# Shaping a minibinder against a worm hydrolase

A tyrosine, offering both an aromatic face and a hydroxyl group, sits in the tail of the probable 5-hydroxyisourate hydrolase R09H10.3 from Caenorhabditis elegans. This protein is the target for a helical minibinder of 74 residues.

Target sequence: AVPTASISAHVLDISGGSPAGGVQILAYIQQNDDWTKIGSEFTQDNGRVDWVSPDFTLIPGTYRLVYITEPYYKAKNVESFYPYVEVVFNIRDATQHYHVPLTLSPWGYSTYRGS

Starting binder: SREEEFLRAIERIFREYPEEGLVDALIDAGLAALREQGPEGFLAFRNALIRYAPGDEELKDAFHDRLEEVFESQ

Here is the predicted structure of the unmutated complex.
């Protein structure tokens, strides 16, 4: 079970028709107008990271996930428009679970808040 | 626009599938967009779905998980 007070992610490569494994996701929280790094994890073969910041106790704040997508496409000999993708979001209730999936292609992406 | 056309299509799907089959119908529509317009079309459909049901996290997760299942069955 995914624990409460956590942030998970999932990456699907829509152009390749598969989950995107081995994508690095960097996690940050905003403190004093700067970004403090709180995690660095790689997606599993199924494209998932159960906890992007396993050593950080969530607090209310503004978070940023950076999906390092370019190396994933380079390994497939595919040029990507994006060197990486950033998703910035607010957490008001730090006791909840937050899911931040990414549907990805070399020239576009979509994201939303999941559960 | 493409997204606005997809919003109308999604509205029709919600009306036609008020209980069962909604996620599968949405997937069928999304995959049609992918086949007809490539990844850009699919992403426009996905964005329209997010706009149509912005607070329905369970629906969006069900859509995303079903899409993964379709990809893995290929």
């Amino acid at each position: 079970a995914v624990p409460t007070a956590s942030i998970s992610a999932h990456v699907l490569d829509i152009s390749g028709g598969s989950p995107a494994g081995g994508v690095q996701i960097l996690a940050y929280i905003q403190q004093n107008d700067d970004w403090t790094k709180i995690g660095s994890e790689f997606t599993q073969d199924n494209g998932r990271v159960d906890w992007v910041s396993p050593d950080f106790t969530l607090i209310p704040g503004t978070y940023r996930l950076v999906y390092i997508t370019e190396p994933y496409y380079k390994a497939k000999n595919v040029e990507s428009f994006y060197p990486y993708v950033e998703v910035v979001f607010n957490i008001r209730d730090a006791t909840q679970h937050y899911h931040v999936p990414l549907t990805l292609s070399p020239w576009g992406y979509s994201t939303y808040r999941g559960s | 626009s493409r997204e606005e056309e997809f919003l109308r299509a999604i509205e029709r799907i919600f009306r036609e599938y008020p209980e069962e089959g909604l996620v599968d119908a949405l997937i069928d529509a999304g995959l049609a967009a992918l086949r007809e317009q490539g990844p850009e079309g699919f992403l426009a459909f996905r964005n329209a779905l997010i706009r149509y049901a912005p607070g329905d996290e369970e629906l969006k997760d069900a859509f995303h998980d079903r899409l993964e299942e379709v990809f893995e069955s290929q």

All structures and binding effects here are model predictions, so experiments might show something different. Each candidate alters the incumbent, the best design so far, and is compared with it. Changes always refer to the binder.

## Helix 3 and the target's strands

What does p.Leu43Gln do in helix 3?

Result: Predicted affinity increases slightly, and this candidate becomes the incumbent. The starting binder has no reliable placement, whereas Gln43 hydrogen bonds to the backbone of target Thr103, Gly108 and Ser110 and to the threonine and serine side chains. Its amide may help locate the helix on these strands.

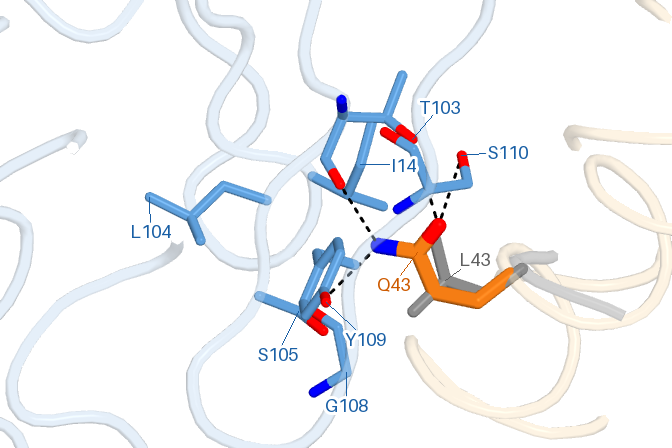
The p.Leu43Gln change, with the old side chain gray, the new one orange, and target residues including Thr103, Gly108 and Ser110 blue. Here and below, any dashes link polar atoms that lie close in one sampled model; the discussion ignores those that don't recur across predictions.

## Along helix 4

How does the longer acid of p.Asp61Glu fare?

Result: Predicted affinity decreases, so Asp61 stays. It hydrogen bonds to Tyr112 and Ser115 in the target's tail, while the glutamate version cannot be placed with confidence. The charge is the same, which suggests that reach matters.

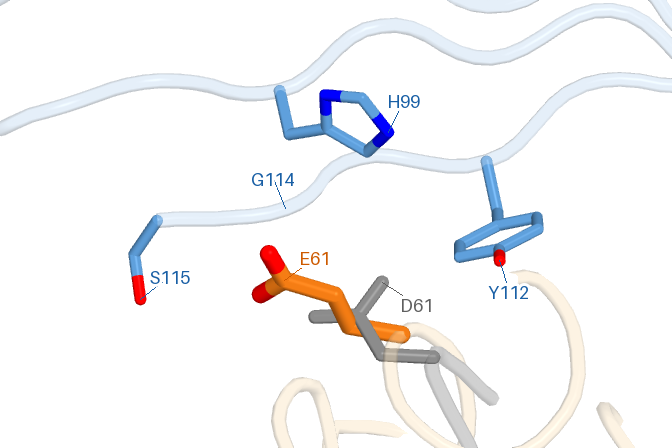
The p.Asp61Glu change beside target Tyr112, Gly114 and Ser115.

What follows when p.Phe71Gln trades a ring for an amide?

Result: The candidate is set aside because predicted affinity decreases. Phe71 rests against target Ile14, Gly17 and Ser18, and with glutamine the binding arrangement becomes uncertain. This patch probably prefers a nonpolar partner.

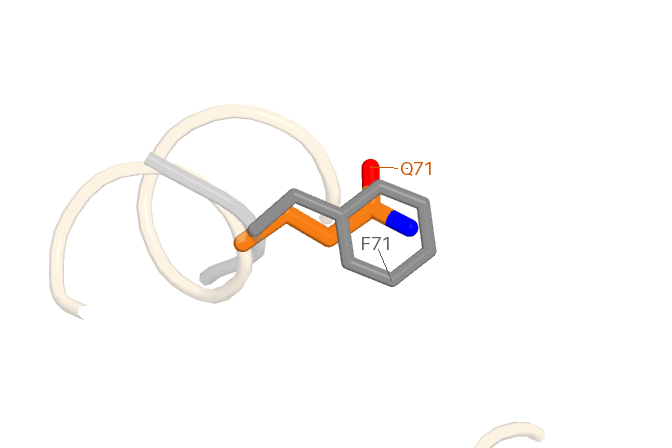
The p.Phe71Gln change, with the old binder overlaid on the new pose.

What about p.Glu57Asn, p.Lys60Leu and p.Phe71Leu together?

Result: Predicted affinity increases, and all three carry forward. Asn57 gives up a salt bridge to target Arg113 but still touches it and adds Gly114. Leu60 keeps lysine's packing and backbone hydrogen bond with target Tyr112, while Leu71 retains only target Gly17. Elsewhere, binder Arg46 gains a hydrogen bond to target Ser110. Leucine may suit the tyrosine ring better than lysine does, but no change can be credited alone.

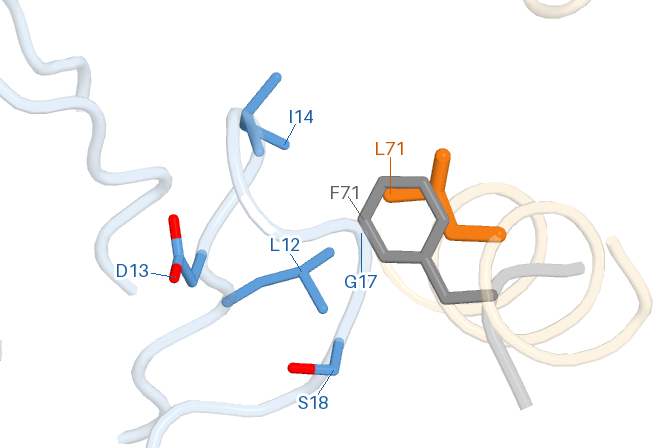
The p.Phe71Leu change near target Leu12, Ile14 and Gly17.

## Helices 3 and 4 across the strands and tail

How do p.Glu19Pro, p.Arg46Gln and p.Asn57His combine?

Result: Predicted affinity is essentially unchanged, and the incumbent remains. Position 19, in a binder loop, has no lasting target contact either way. In helix 3, Gln46 hydrogen bonds to target Thr103 instead of Ser110 and leaves Tyr112, while binder Asn47 picks up a bond to that serine. His57 keeps asparagine's partners. Gains and losses may cancel.

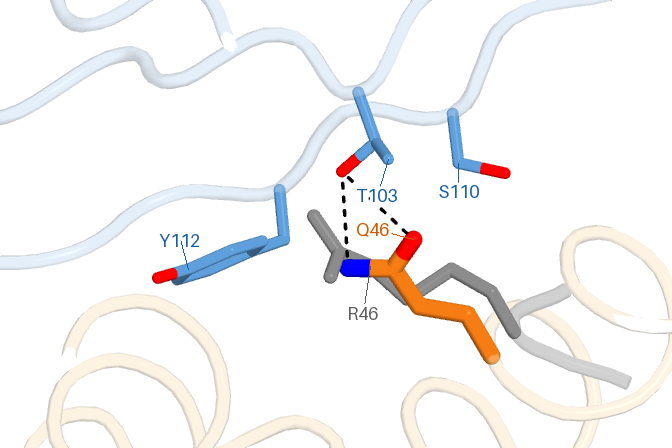
The p.Arg46Gln change beside target Thr103, Ser110 and Tyr112.

What happens near the end of helix 4 with p.Leu71Tyr?

Result: Predicted affinity decreases, so leucine is retained. Its contact with target Gly17 gives way to an unreliable placement of the whole binder. Phenylalanine was accommodated in an earlier design, so the hydroxyl may be more troublesome than the ring.

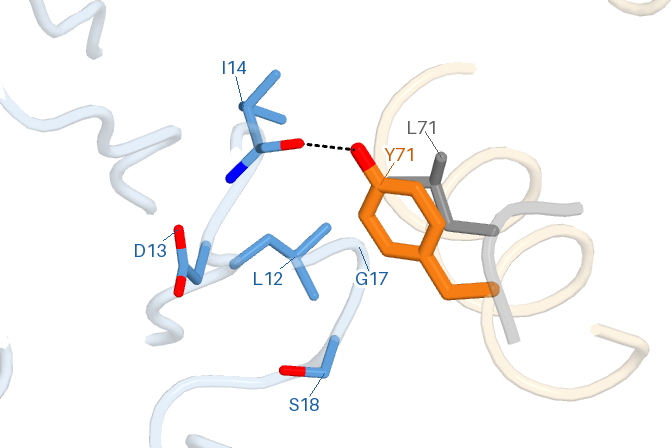
The p.Leu71Tyr change near target Ile14, Gly17 and Ser18.

How does helix 3 respond to the ring of p.Arg46Phe?

Result: There is a decrease in predicted affinity, and the change is dropped. Like arginine, Phe46 lies against target Thr103, Ser110 and Tyr112, but it cannot hydrogen bond to the serine. Binder Phe42 also loses target Thr103. A rigid ring may fit here less well than a flexible chain.

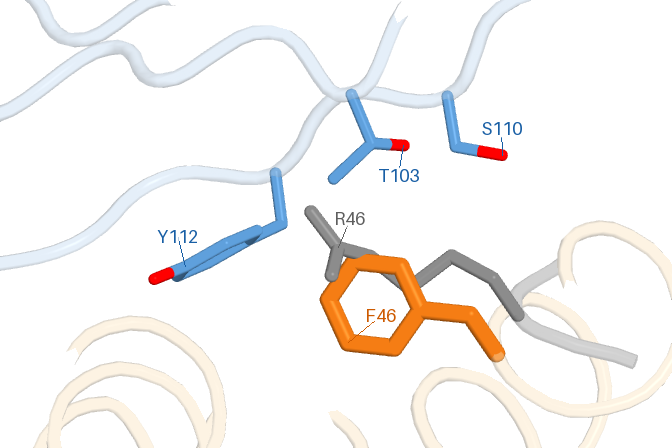
The p.Arg46Phe change among target Thr103, Ser110 and Tyr112.

What comes of p.Arg46Met, p.Leu60Ile and p.Asp61Glu?

Result: Predicted affinity decreases sharply, and none is kept. All three incumbent residues contact target Tyr112, whereas the candidate has no trustworthy pose. Glu61 is a suspect, given its earlier effect alone, though the others may contribute.

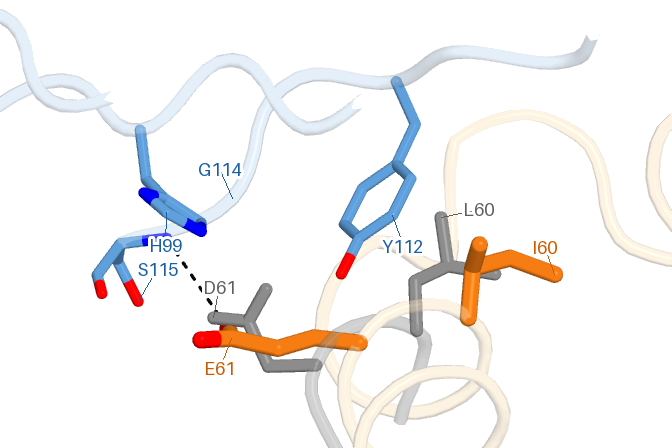
The p.Asp61Glu and p.Leu60Ile changes near target Tyr112, Gly114 and Ser115.

What if p.Gln43Leu accompanies p.Arg46Gln and p.Asn57His?

Result: A large increase in predicted affinity makes this the incumbent. Leu43 gives up glutamine's hydrogen bonds and nestles against target Thr103, Gly108 and Tyr109. Gln46 hydrogen bonds to target Thr103 and Ser110, and His57 to the backbone of target Arg113.

The latter two changes made little difference alongside p.Glu19Pro, and leucine was slightly worse than glutamine in the starting design. The combination therefore seems to matter: perhaps Gln46 satisfies the target's hydroxyls, freeing position 43 for nonpolar packing.

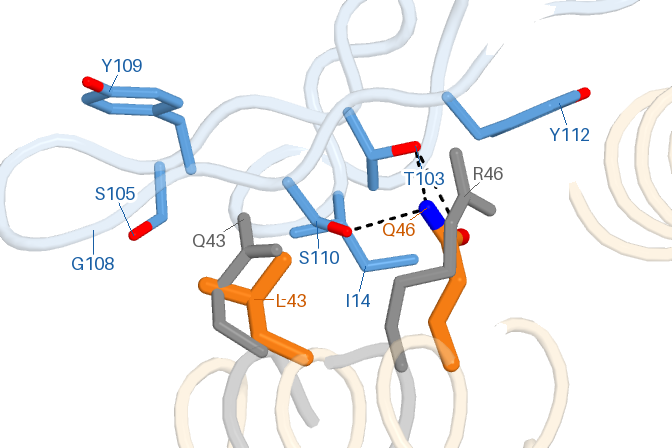
The p.Gln43Leu and p.Arg46Gln changes beside target Thr103, Gly108, Tyr109 and Ser110.

## The rim and center of the interface

What does p.Glu72Leu do at the end of helix 4?

Result: Predicted affinity increases, and Leu72 is adopted. It keeps glutamate's contact with target Pro19 and adds Ser18, while binder Glu68 gains packing against target Leu12. Proline's nonpolar ring plausibly favors a hydrocarbon neighbor over an acid.

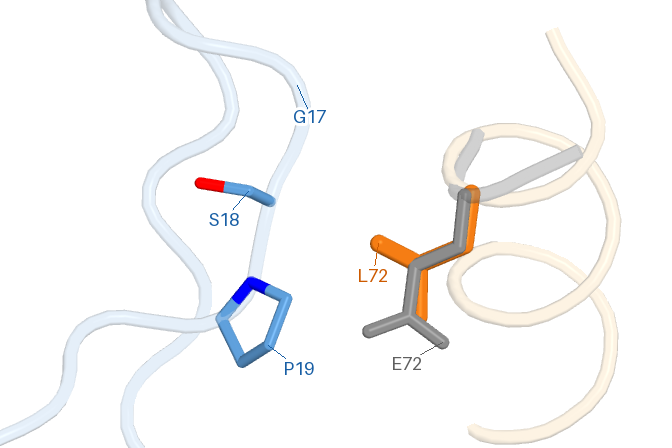
The p.Glu72Leu change near target Gly17, Ser18 and Pro19.

How does p.Gln46Met fare on its own?

Result: Predicted affinity holds about level, so Gln46 stays. Methionine forfeits the hydrogen bonds to target Thr103 and Ser110 but lies against both and reaches Tyr112. Flexible packing can apparently substitute for polar bonds here.

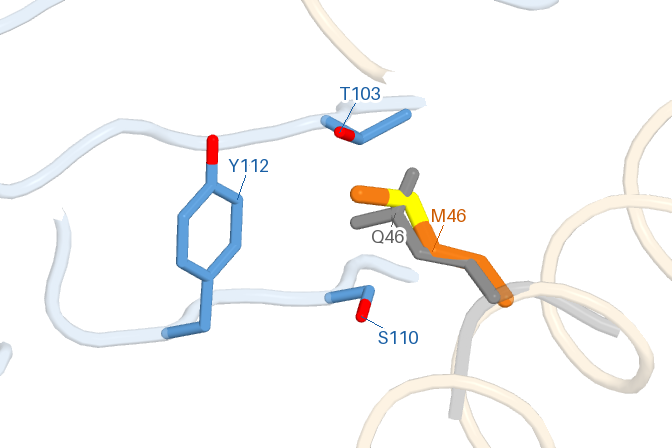
The p.Gln46Met change beside target Thr103, Ser110 and Tyr112.

What is the joint effect of p.Leu43Ile, p.Asp61Trp and p.Glu68Asp?

Result: Predicted affinity decreases greatly, leaving the incumbent in place. Ile43 touches target Ile14 but no longer Thr103 or Ser110. Trp61 leans on target His99 and the tail without aspartate's hydrogen bonds to Ser115. The shorter Asp68 keeps the salt bridge to target Arg48 but loses the hydrogen bond to His10 and contact with Leu12 and Pro19. Any of these losses could matter.

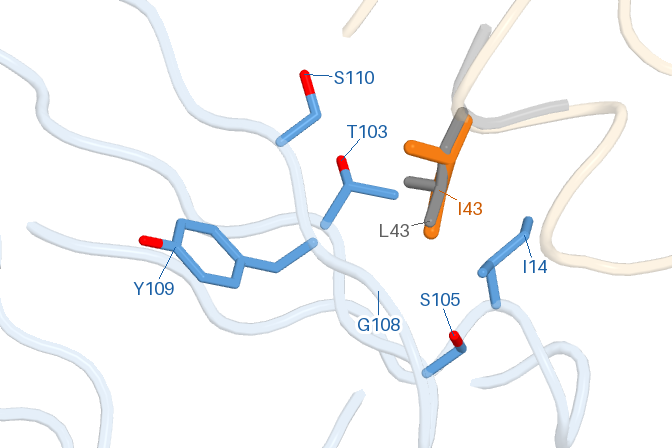
The p.Leu43Ile change near target Ile14, Thr103, Gly108 and Tyr109.

What happens midway along helix 4 with p.His64Met?

Result: Met64 joins the incumbent, as predicted affinity increases. His64 hydrogen bonds to target His10 and Thr103 and touches Leu12 and Tyr112. Methionine keeps only the tyrosine contact, while binder Asp61 trades a hydrogen bond to target Ser115 for one to Tyr112. These contacts do not readily explain the gain.

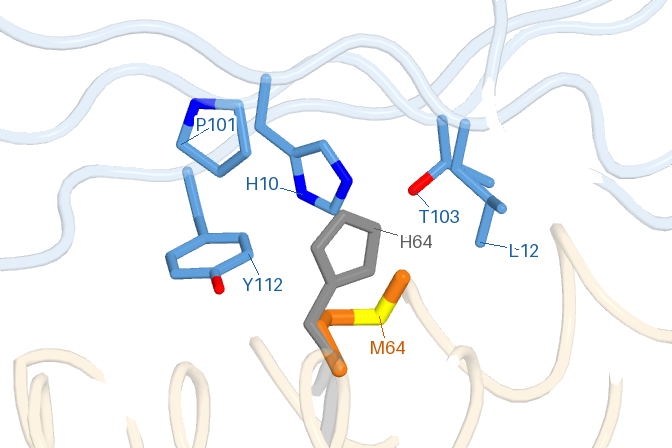
The p.His64Met change among target His10, Leu12, Thr103 and Tyr112.

How do p.His57Asp, p.Asp65Glu and p.Leu72Trp act together?

Result: Predicted affinity decreases, and the incumbent stands. Asp57 leaves target Arg113 and hydrogen bonds to Ser115. Glu65 only grazes target Arg48, where Asp65 forms a salt bridge. Trp72 spreads beyond target Pro19 to Leu12, Gly17 and Ser18. The weakened arginine contacts may outweigh this broader packing, but the effects cannot be separated.

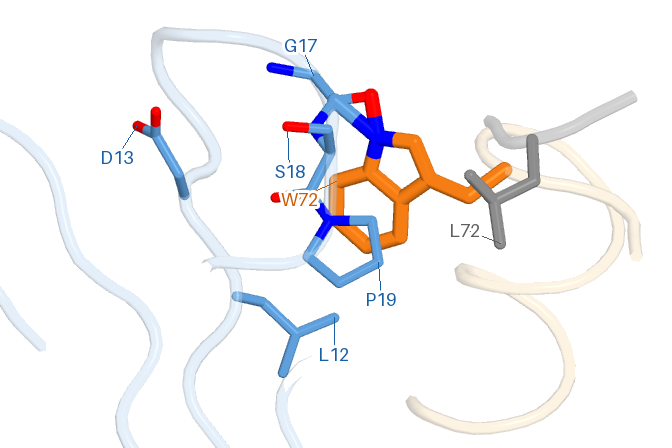
The p.Leu72Trp change near target Leu12, Gly17, Ser18 and Pro19.

## The whole interface

The best design carries p.Arg46Gln, p.Glu57His, p.Lys60Leu, p.His64Met, p.Phe71Leu and p.Glu72Leu, with position 43 back at leucine. Its predicted affinity is far above the starting binder's, and its interface is modelled with confidence.

Final binder: SREEEFLRAIERIFREYPEEGLVDALIDAGLAALREQGPEGFLAFQNALIRYAPGDHELLDAFMDRLEEVLLSQ

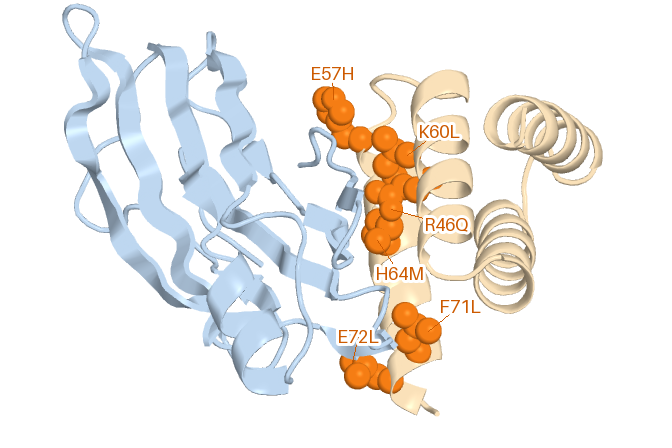
The final complex, with the target pale blue, the binder pale orange and side chains that differ from the start as orange spheres.

On helix 3, the predictions favor Leu43 paired with a flexible residue at 46, glutamine or methionine, against the target strands bearing Thr103 and Ser110. On helix 4, they favor Leu60 and Met64 against target Tyr112, with binder His57 and the short acid Asp61 holding the tail. Binder acids Asp65 and Glu68 pair with target Arg48, and leucines at 71 and 72 cover target Leu12, Gly17 and Pro19. Some of these preferences rest only on grouped changes or modelled contacts.

The clearest things to avoid, each predicted to weaken binding on its own, are phenylalanine at 46, the longer glutamate at 61, and the polar groups of glutamine or tyrosine at 71.